# Side-chain swaps in a minibinder against ClpS

A methionine at the start of a helix is the landmark of this site on ClpS, the ATP-dependent Clp protease adapter protein. It offers a binder both a greasy side chain and an accessible backbone, with an aspartate-bearing loop and a second helix nearby.

Target sequence: MPKTQTLEQTKLSEPKMYKVILLNDDVTTMDFVIEILMNIFHQNLEKASQTMLEIHHNGSGICGIYTQEIALSKQKKVMDAAKLANFPLQAKVEEE

Starting 79-residue minibinder: GLVSRRVPLSQLGRVKGYSEAEKRLLRRASAYLSKRYPPDVEVQFYVFPLDGAKIAIVLVRGRVHIFREDDPYERFRLR

In silico complex, binder last:
Amino acid sequence: MPKTQTLEQTKLSEPKMYKVILLNDDVTTMDFVIEILMNIFHQNLEKASQTMLEIHHNGSGICGIYTQEIALSKQKKVMDAAKLANFPLQAKVEEE
Amino acid sequence: GLVSRRVPLSQLGRVKGYSEAEKRLLRRASAYLSKRYPPDVEVQFYVFPLDGAKIAIVLVRGRVHIFREDDPYERFRLR
């Protein structure tokens, strides 16, 4: 493989990655958060419960890391589900 | 990490390997869930301490239910 071609392709093809973060609040219920983590972020029960506990104890928790388009899509799914359930739960997208 | 167990709902209040306090918690969960689900439905659950009390987290048919040692009702906020 030519050295120059490989370096240029790798540099140009590496996408930025983004964290999706859930924020604690005093209205949203723990069961709703676990279900969000399982359904939108595909965490199993054990991991979803651990992430919920991190949010509860630390004020926020990382749900997953994705390309920007996917992270924004998951943020929107969280915001839509929270709105439908009448919860103030917030999701943020931050570059890793 | 946390390790959950899977049993039919009819067995949730009869599982072995837990303290008497934990068994009381699981019996409360069983009584509540038995009003909502058939006895042969699979539940996935575990028990652990949170904020000075034990809680049970129970998954049944995609729905999560949380039961606390000192409060038998599902009203636990994220805060």
């Amino acid at each position: 493989m030519p050295k120059t071609q490989t370096l240029e392709q790798t540099k140009l093809s590496e996408p930025k990655m983004y964290k999706v973060i859930l924020l604690n609040d005093d209205v949203t219920t723990m069961d709703f958060v676990i279900e969000i983590l399982m359904n939108i972020f595909h965490q199993n029960l054990e991991k979803a419960s651990q992430t919920m506990l991190e949010i509860h104890h630390n004020g926020s928790g990382i749900c997953g890391i994705y390309t920007q388009e996917i992270a924004l899509s998951k943020q929107k799914k969280v915001m839509d589900a929270a709105k439908l359930a009448n919860f103030p739960l917030q999701a943020k997208v931050e570059e890793e | 990490g946390l390790v959950s167990r899977r049993v039919p709902l009819s067995q949730l209040g009869r599982v072995k390997g837990y303290s008497e306090a934990e068994k009381r918690l699981l019996r409360r969960a069983s009584a509540y869930l038995s009003k909502r689900y058939p006895p042969d439905v699979e539940v996935q659950f575990y028990v652990f301490p949170l904020d000075g009390a034990k809680i049970a987290i129970v998954l049944v048919r995609g729905r999560v239910h949380i039961f606390r040692e000192d409060d038998p009702y599902e009203r636990f906020r994220l805060r």

The binder laid its sheet against the target's helices and ran its C-terminal tail past that methionine, Met30. Each round was compared with the parent, the best design up to that point. All structures and effects on binding here were computed, not measured.

## Round 1: Q44Y and I66N

Q44Y and I66N rendered the binder far less potent in the prediction. In the parent, Gln44 lay against target Leu45, and Ile66 covered target Met30 and Asp31; the variant could not be placed reliably. A polar asparagine probably suited the methionine poorly, though either swap could have been responsible.

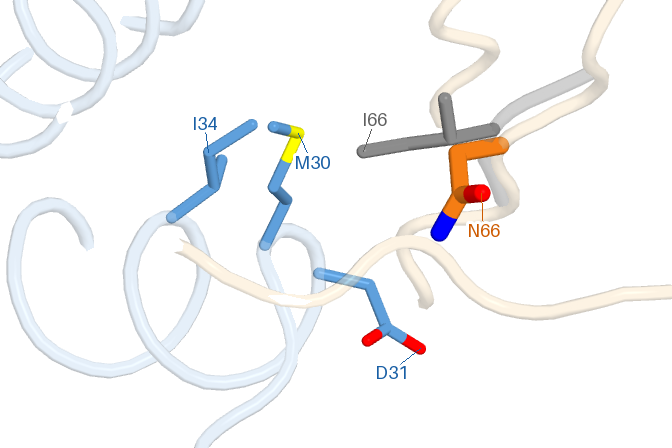
I66N near target Met30, Asp31 and Ile34, with the old side chain gray, the new one orange and target residues blue. These views use one predicted model apiece and draw its polar contacts as dashes; only those that persist from model to model count as bonds in the text.

## Round 2: D71R and F76L

Between the parent and the D71R/F76L variant, the better predicted binder was the variant, by far, and it became the parent. Leu76 in the tail kept phenylalanine's backbone hydrogen bond to target Met30 and added packing against it, while binder Leu50 left target Leu53. Neither residue at binder position 71 touched ClpS consistently. The new packing is a plausible cause, but added positive charge near an acidic site may also have helped.

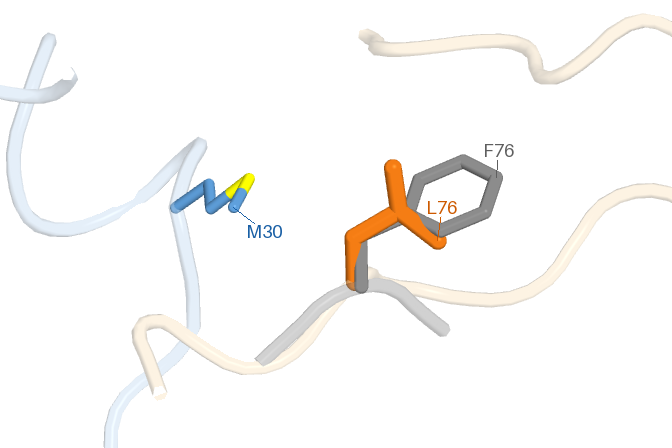
F76L beside target Met30.

## Round 3: V64K and L76S

With V64K and L76S applied, predicted binding was sharply reduced, and no dependable complex emerged. Val64, on the binder's fourth strand, had nestled among target Asp31, Ile34 and Glu35, its backbone bonded to Glu35. Lysine may have been too long for that seat, and serine too small and polar to cover target Met30.

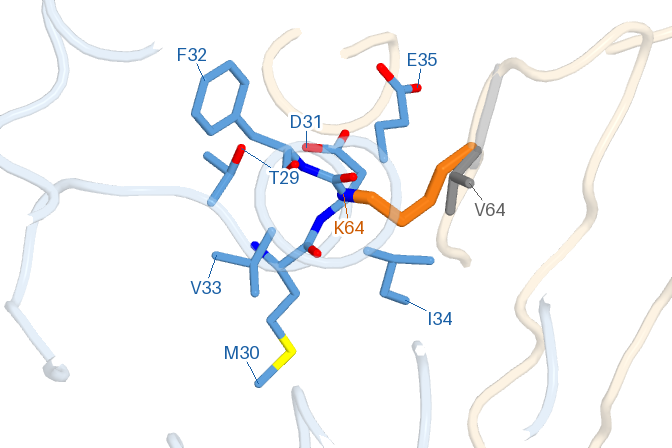
V64K, overlaid on the parent's pose, with target residues Thr29 through Glu35.

## Round 4: V64I and L78F

Modelled binding after V64I and L78F was far worse than the parent's. Ile64 reproduced valine's contacts. Leu78 had occupied a pocket lined by target Asn24, Val33, Met52 and Ile55; phenylalanine touched more of its surroundings but lost the backbone bond to target His56. Binder Arg77 and Arg79 also lost their hydrogen bonds to the target's Asn24–Asp26 loop, suggesting that the ring displaced the tail.

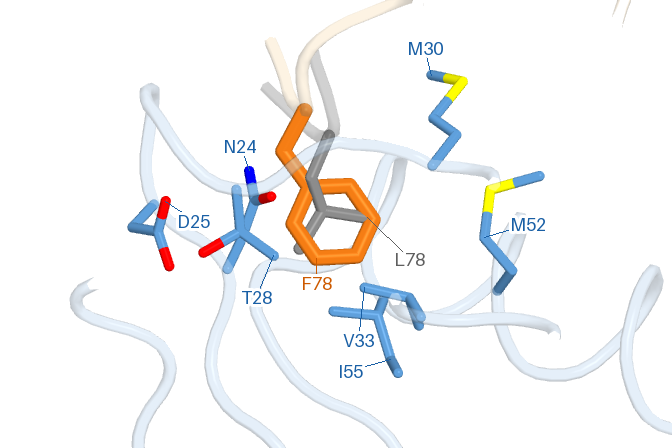
L78F among target Asn24, Met30, Val33, Met52 and Ile55.

## Round 5: D51Q and R77S

The D51Q/R77S variant was expected to bind more weakly than the parent. Gln51 preserved aspartate's hydrogen bond to target His56, whereas Ser77 only grazed the loop where arginine had bonded to the backbone of target Asp26. That missing bond is the likelier explanation, although the swaps were not separated.

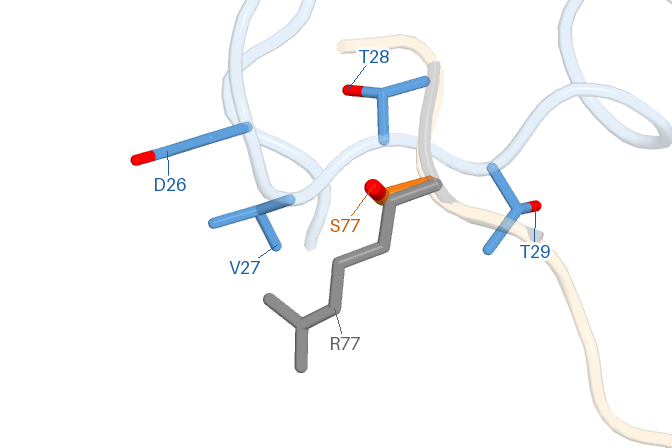
R77S alongside target Asp26, Val27, Thr28 and Thr29.

## Round 6: L59F and R77K

With L59F and R77K in place, the binder matched the parent in predicted binding, and neither swap was kept. Phe59, on the third strand, covered target Met38 and Leu45 as leucine had. Lys77 traded the bond to target Asp26 for contact with target Val27; that contact or the retained positive charge may have compensated.

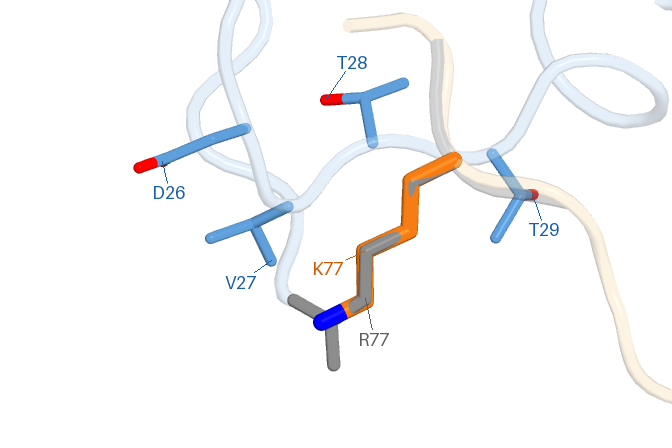
R77K beside the target loop from Asp26 to Thr29.

## Round 7: V64H and R77S

V64H and R77S made the binder a much less potent partner in the model, with no trustworthy placement on ClpS. Serine again removed the charge at binder position 77. The drop exceeded that of round 5, hinting that a polar ring also fitted badly where valine had met target Ile34.

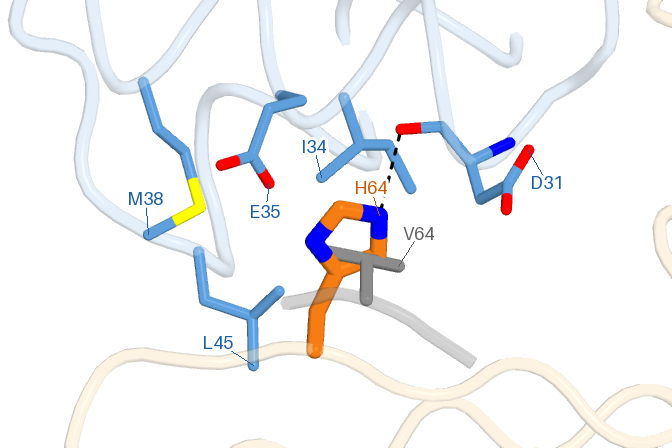
V64H near target Asp31, Ile34, Glu35 and Met38.

## Round 8: S34A and I66V

Of the parent and the S34A/I66V variant, neither was predicted to bind better, so the parent stayed. Position 34, in the binder's helix, made no lasting target contact in either form. Val66 still reached target Met30 and Asp31, and binder Leu50 regained target Leu53. A slightly shorter hydrophobe apparently sufficed.

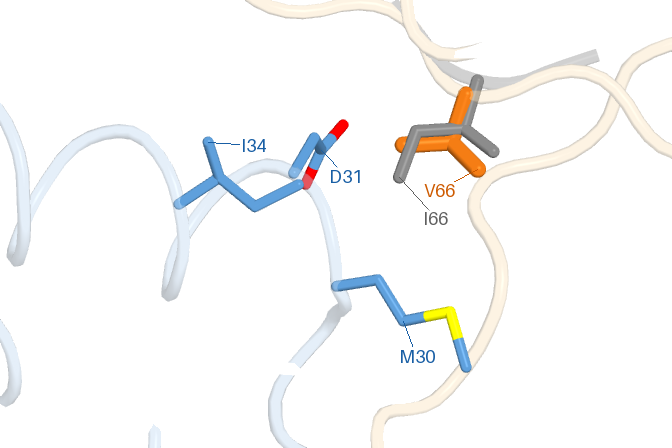
I66V facing target Met30, Asp31 and Ile34.

## Round 9: L25A and F48A

With L25A and F48A applied, computed binding was enhanced, and this variant became the parent. Binder position 25, in the helix, had no regular target contact, while Ala48 on the second strand gave up most of phenylalanine's contact with target Leu53. Binder Tyr46 switched its hydrogen bond from target Ser49 to Gln50, binder Leu50 reached target His56, and binder Arg77 lost its bond to target Asp26. Removing the ring perhaps let the sheet settle differently, but neither alanine was tested alone.

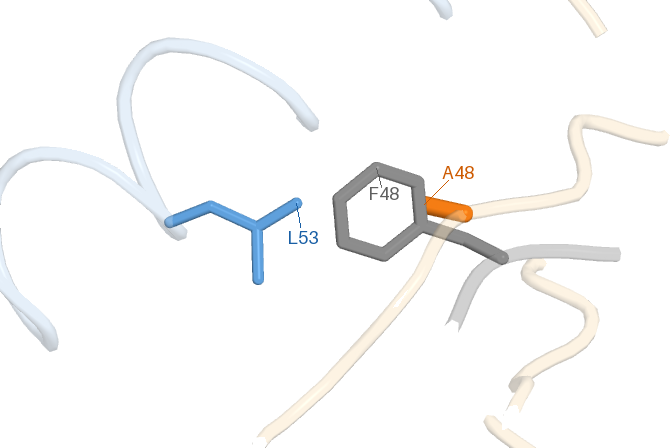
F48A opposite target Leu53.

## Round 10: L2F and R77E

Predicted binding after L2F and R77E was much worse than that of the new parent. Both positions only brushed ClpS before and after, so the contacts do not explain it. Repulsion is a reasonable guess, since the glutamate put negative charge near target Asp26.

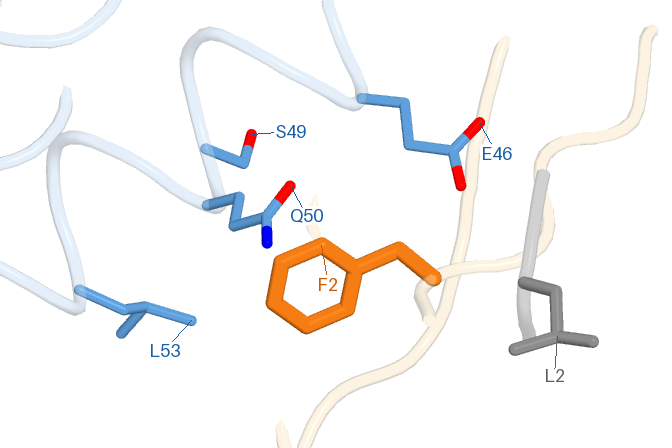
L2F near target Glu46, Ser49, Gln50 and Leu53.

## Round 11: L76W and R79H

The L76W/R79H variant was expected to bind on par with the parent and was not adopted. Trp76 retained both the packing and the backbone bond with target Met30, so bulk alone seemed no obstacle there. His79 kept arginine's hydrogen bonds, which ran through the main chain. Binder Ile66 slipped off target Asp31 without evident cost.

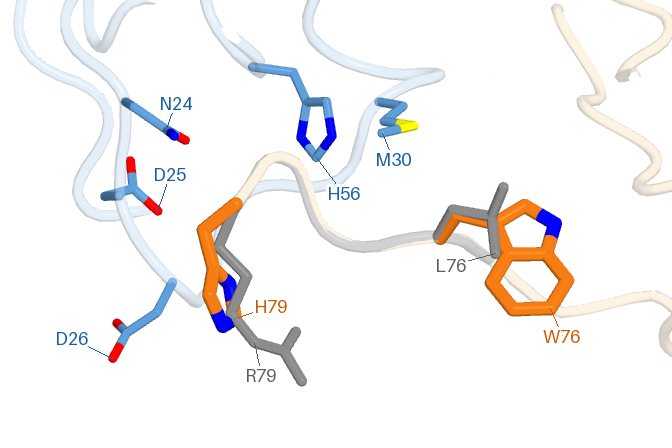
R79H and L76W with target Asn24, Asp25, Asp26, Met30 and His56.

## Round 12: I57L and L78A

With I57L and L78A in place, the modelled binder fell far short of the parent. Leu57 touched target Ile34 and Ser49 just as isoleucine had. Ala78, however, lost the pocket contacts and the backbone bond to target Thr28. Binder Arg79 released target Asn24 and Asp25, and binder Leu59 left target Leu45. An underfilled pocket probably loosened the tail.

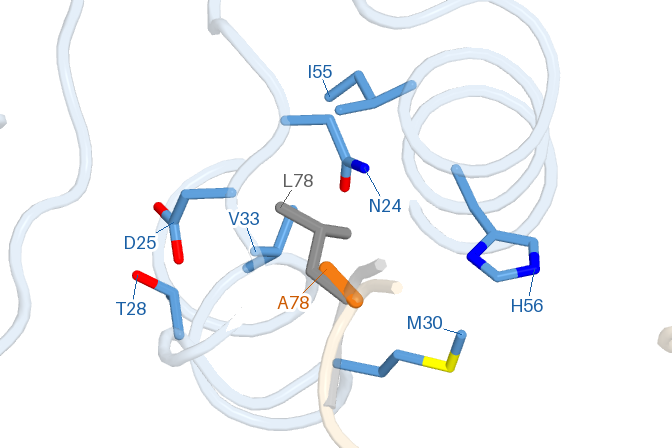
L78A among target Asn24, Thr28, Val33, Ile55 and His56.

## Round 13: L2N and R75H

L2N and R75H left predicted potency neither higher nor lower, and the parent stood. Binder position 2 remained at the fringe. Arg75 had hydrogen-bonded to target Thr29 and formed a salt bridge with target Asp31; histidine still leaned on the threonine and hydrogen-bonded to the aspartate, apparently an adequate substitute.

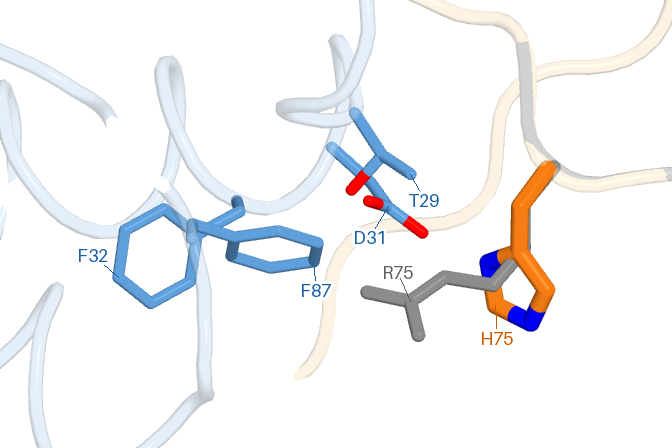
R75H near target Thr29, Asp31, Phe32 and Phe87.

## Round 14: F45W and L59M

Between the parent and the F45W/L59M variant, the prediction favored neither, and the swaps were dropped. Trp45, like phenylalanine, hardly reached target Leu45. Met59 held that leucine and added target Met38, while contacts elsewhere, including binder Gln44 against target Leu45, lapsed. Gains and losses may have cancelled.

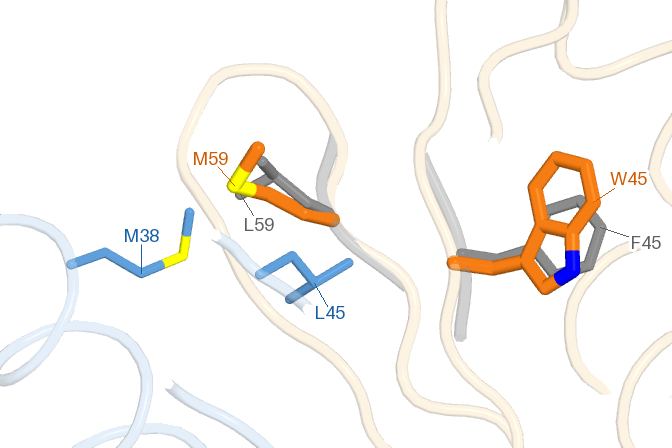
L59M and F45W beside target Met38 and Leu45.

## Round 15: V64Y and I66H

With V64Y and I66H applied, computed binding was greatly reduced, and the binder's position became uncertain. Both swaps put rings with polar groups where compact aliphatic side chains had met the target helix from Met30 to Glu35. That closely packed strand probably could not accommodate them.

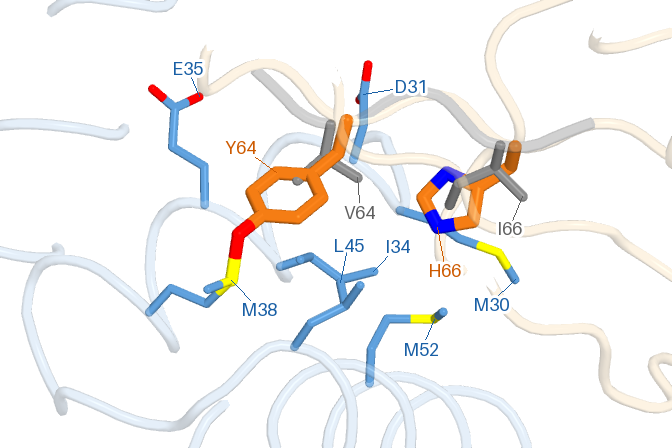
V64Y and I66H with target Met30, Asp31, Ile34 and Glu35.

## Round 16: S4V and R79H

Modelled binding after S4V and R79H was level with that of the parent, which was retained. Val4 rested on target Leu45 and Glu46, which serine had only skimmed, while binder Gln44 lost that leucine. His79 kept its backbone bonds to target Asn24 and Asp25, though not to His56. These exchanges seemed to matter little overall.

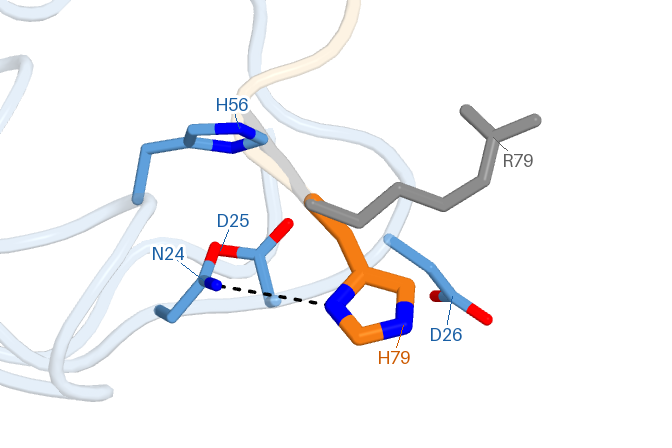
R79H beside target Asn24, Asp25, Asp26 and His56.

## Round 17: Y46S and G62A

The Y46S/G62A variant was expected to bind about as well as the parent and went no further. Ser46 gave up tyrosine's packing against target Glu46 and Ser49 and its bond to target Gln50. Ala62, like glycine, scarcely met target Glu35. The tyrosine apparently contributed less than its contacts suggested.

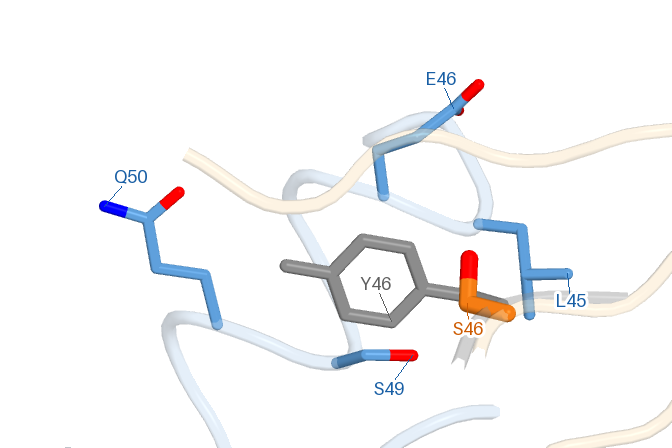
Y46S opposite target Leu45, Glu46, Ser49 and Gln50.

## Round 18: G62M and L78E

With G62M and L78E in place, the binder equalled the parent in the prediction, without replacing it. Met62 stayed peripheral. Glu78 lost target Val33 but lay against Asn24, Met52, Ile55 and His56 of ClpS, keeping its backbone bonds to Thr28 and His56. Its methylenes may have stood in for leucine, although the contacts do not explain why the charge was tolerated.

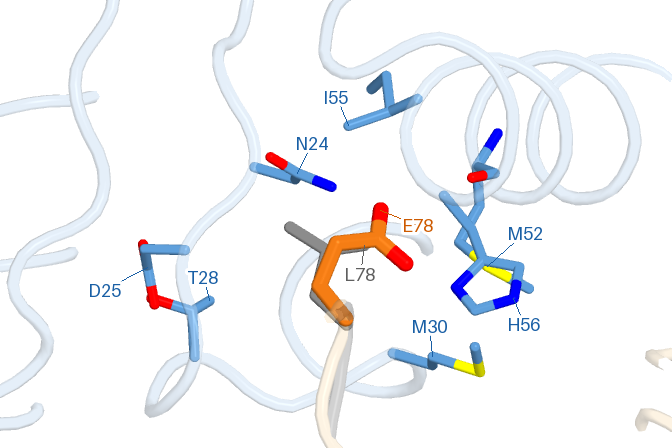
L78E among target Asn24, Thr28, Met52, Ile55 and His56.

## Round 19: V3P and Y46F

V3P and Y46F rendered the binder neither more nor less potent in the model, leaving the parent unchanged. Pro3, like valine, made only glancing contact with target Glu46. Phe46 lay across target Leu45, Glu46 and Ser49 without bonding to Gln50, again suggesting that this hydrogen bond was dispensable.

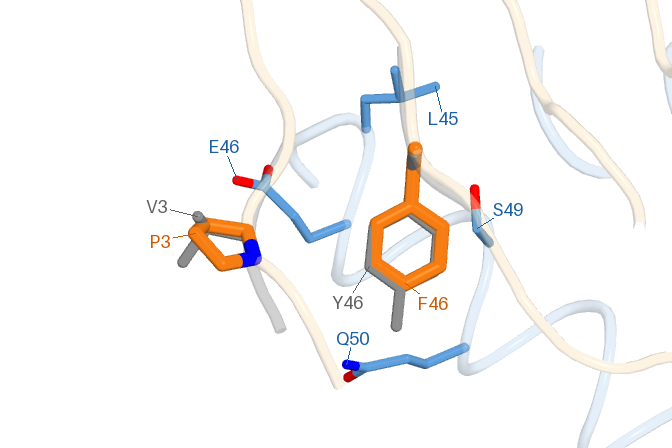
Y46F and V3P near target Leu45, Glu46, Ser49 and Gln50.

## The design with L25A, F48A, D71R and F76L

The best design was the round 9 variant, which also carried the swaps from round 2. It was predicted to bind far better than the start, with a confidently modelled interface.

Final sequence: GLVSRRVPLSQLGRVKGYSEAEKRALRRASAYLSKRYPPDVEVQFYVAPLDGAKIAIVLVRGRVHIFREDRPYERLRLR

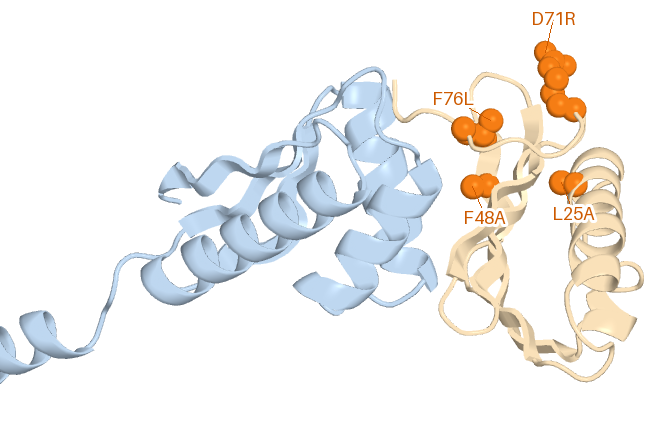
The whole final complex, with ClpS pale blue, the binder pale orange and side chains that differ from the start as orange spheres.

## What ClpS wants from a binder

The predictions favor a tail whose backbone bonds to target Asn24, Asp25, Thr28 and Met30, anchored by a medium-sized side chain at binder position 78. Leucine or glutamate served there, whereas variants with alanine or phenylalanine fared badly. Binder position 76 should pack against target Met30, as leucine and tryptophan did. Arginine or lysine is favored over serine or glutamate at 77, and both 75 and 79 accepted arginine or histidine.

On the binder's sheet, the predictions favor compact hydrophobes facing the target's Met30–Glu35 stretch: valine at 64, and isoleucine or valine at 66. Long, polar or ring-bearing replacements there are best avoided. Binder position 59 accepted several hydrophobes, 46 was permissive, and 48 needed no ring. Because the swaps came in pairs, these preferences for individual positions remain inferences.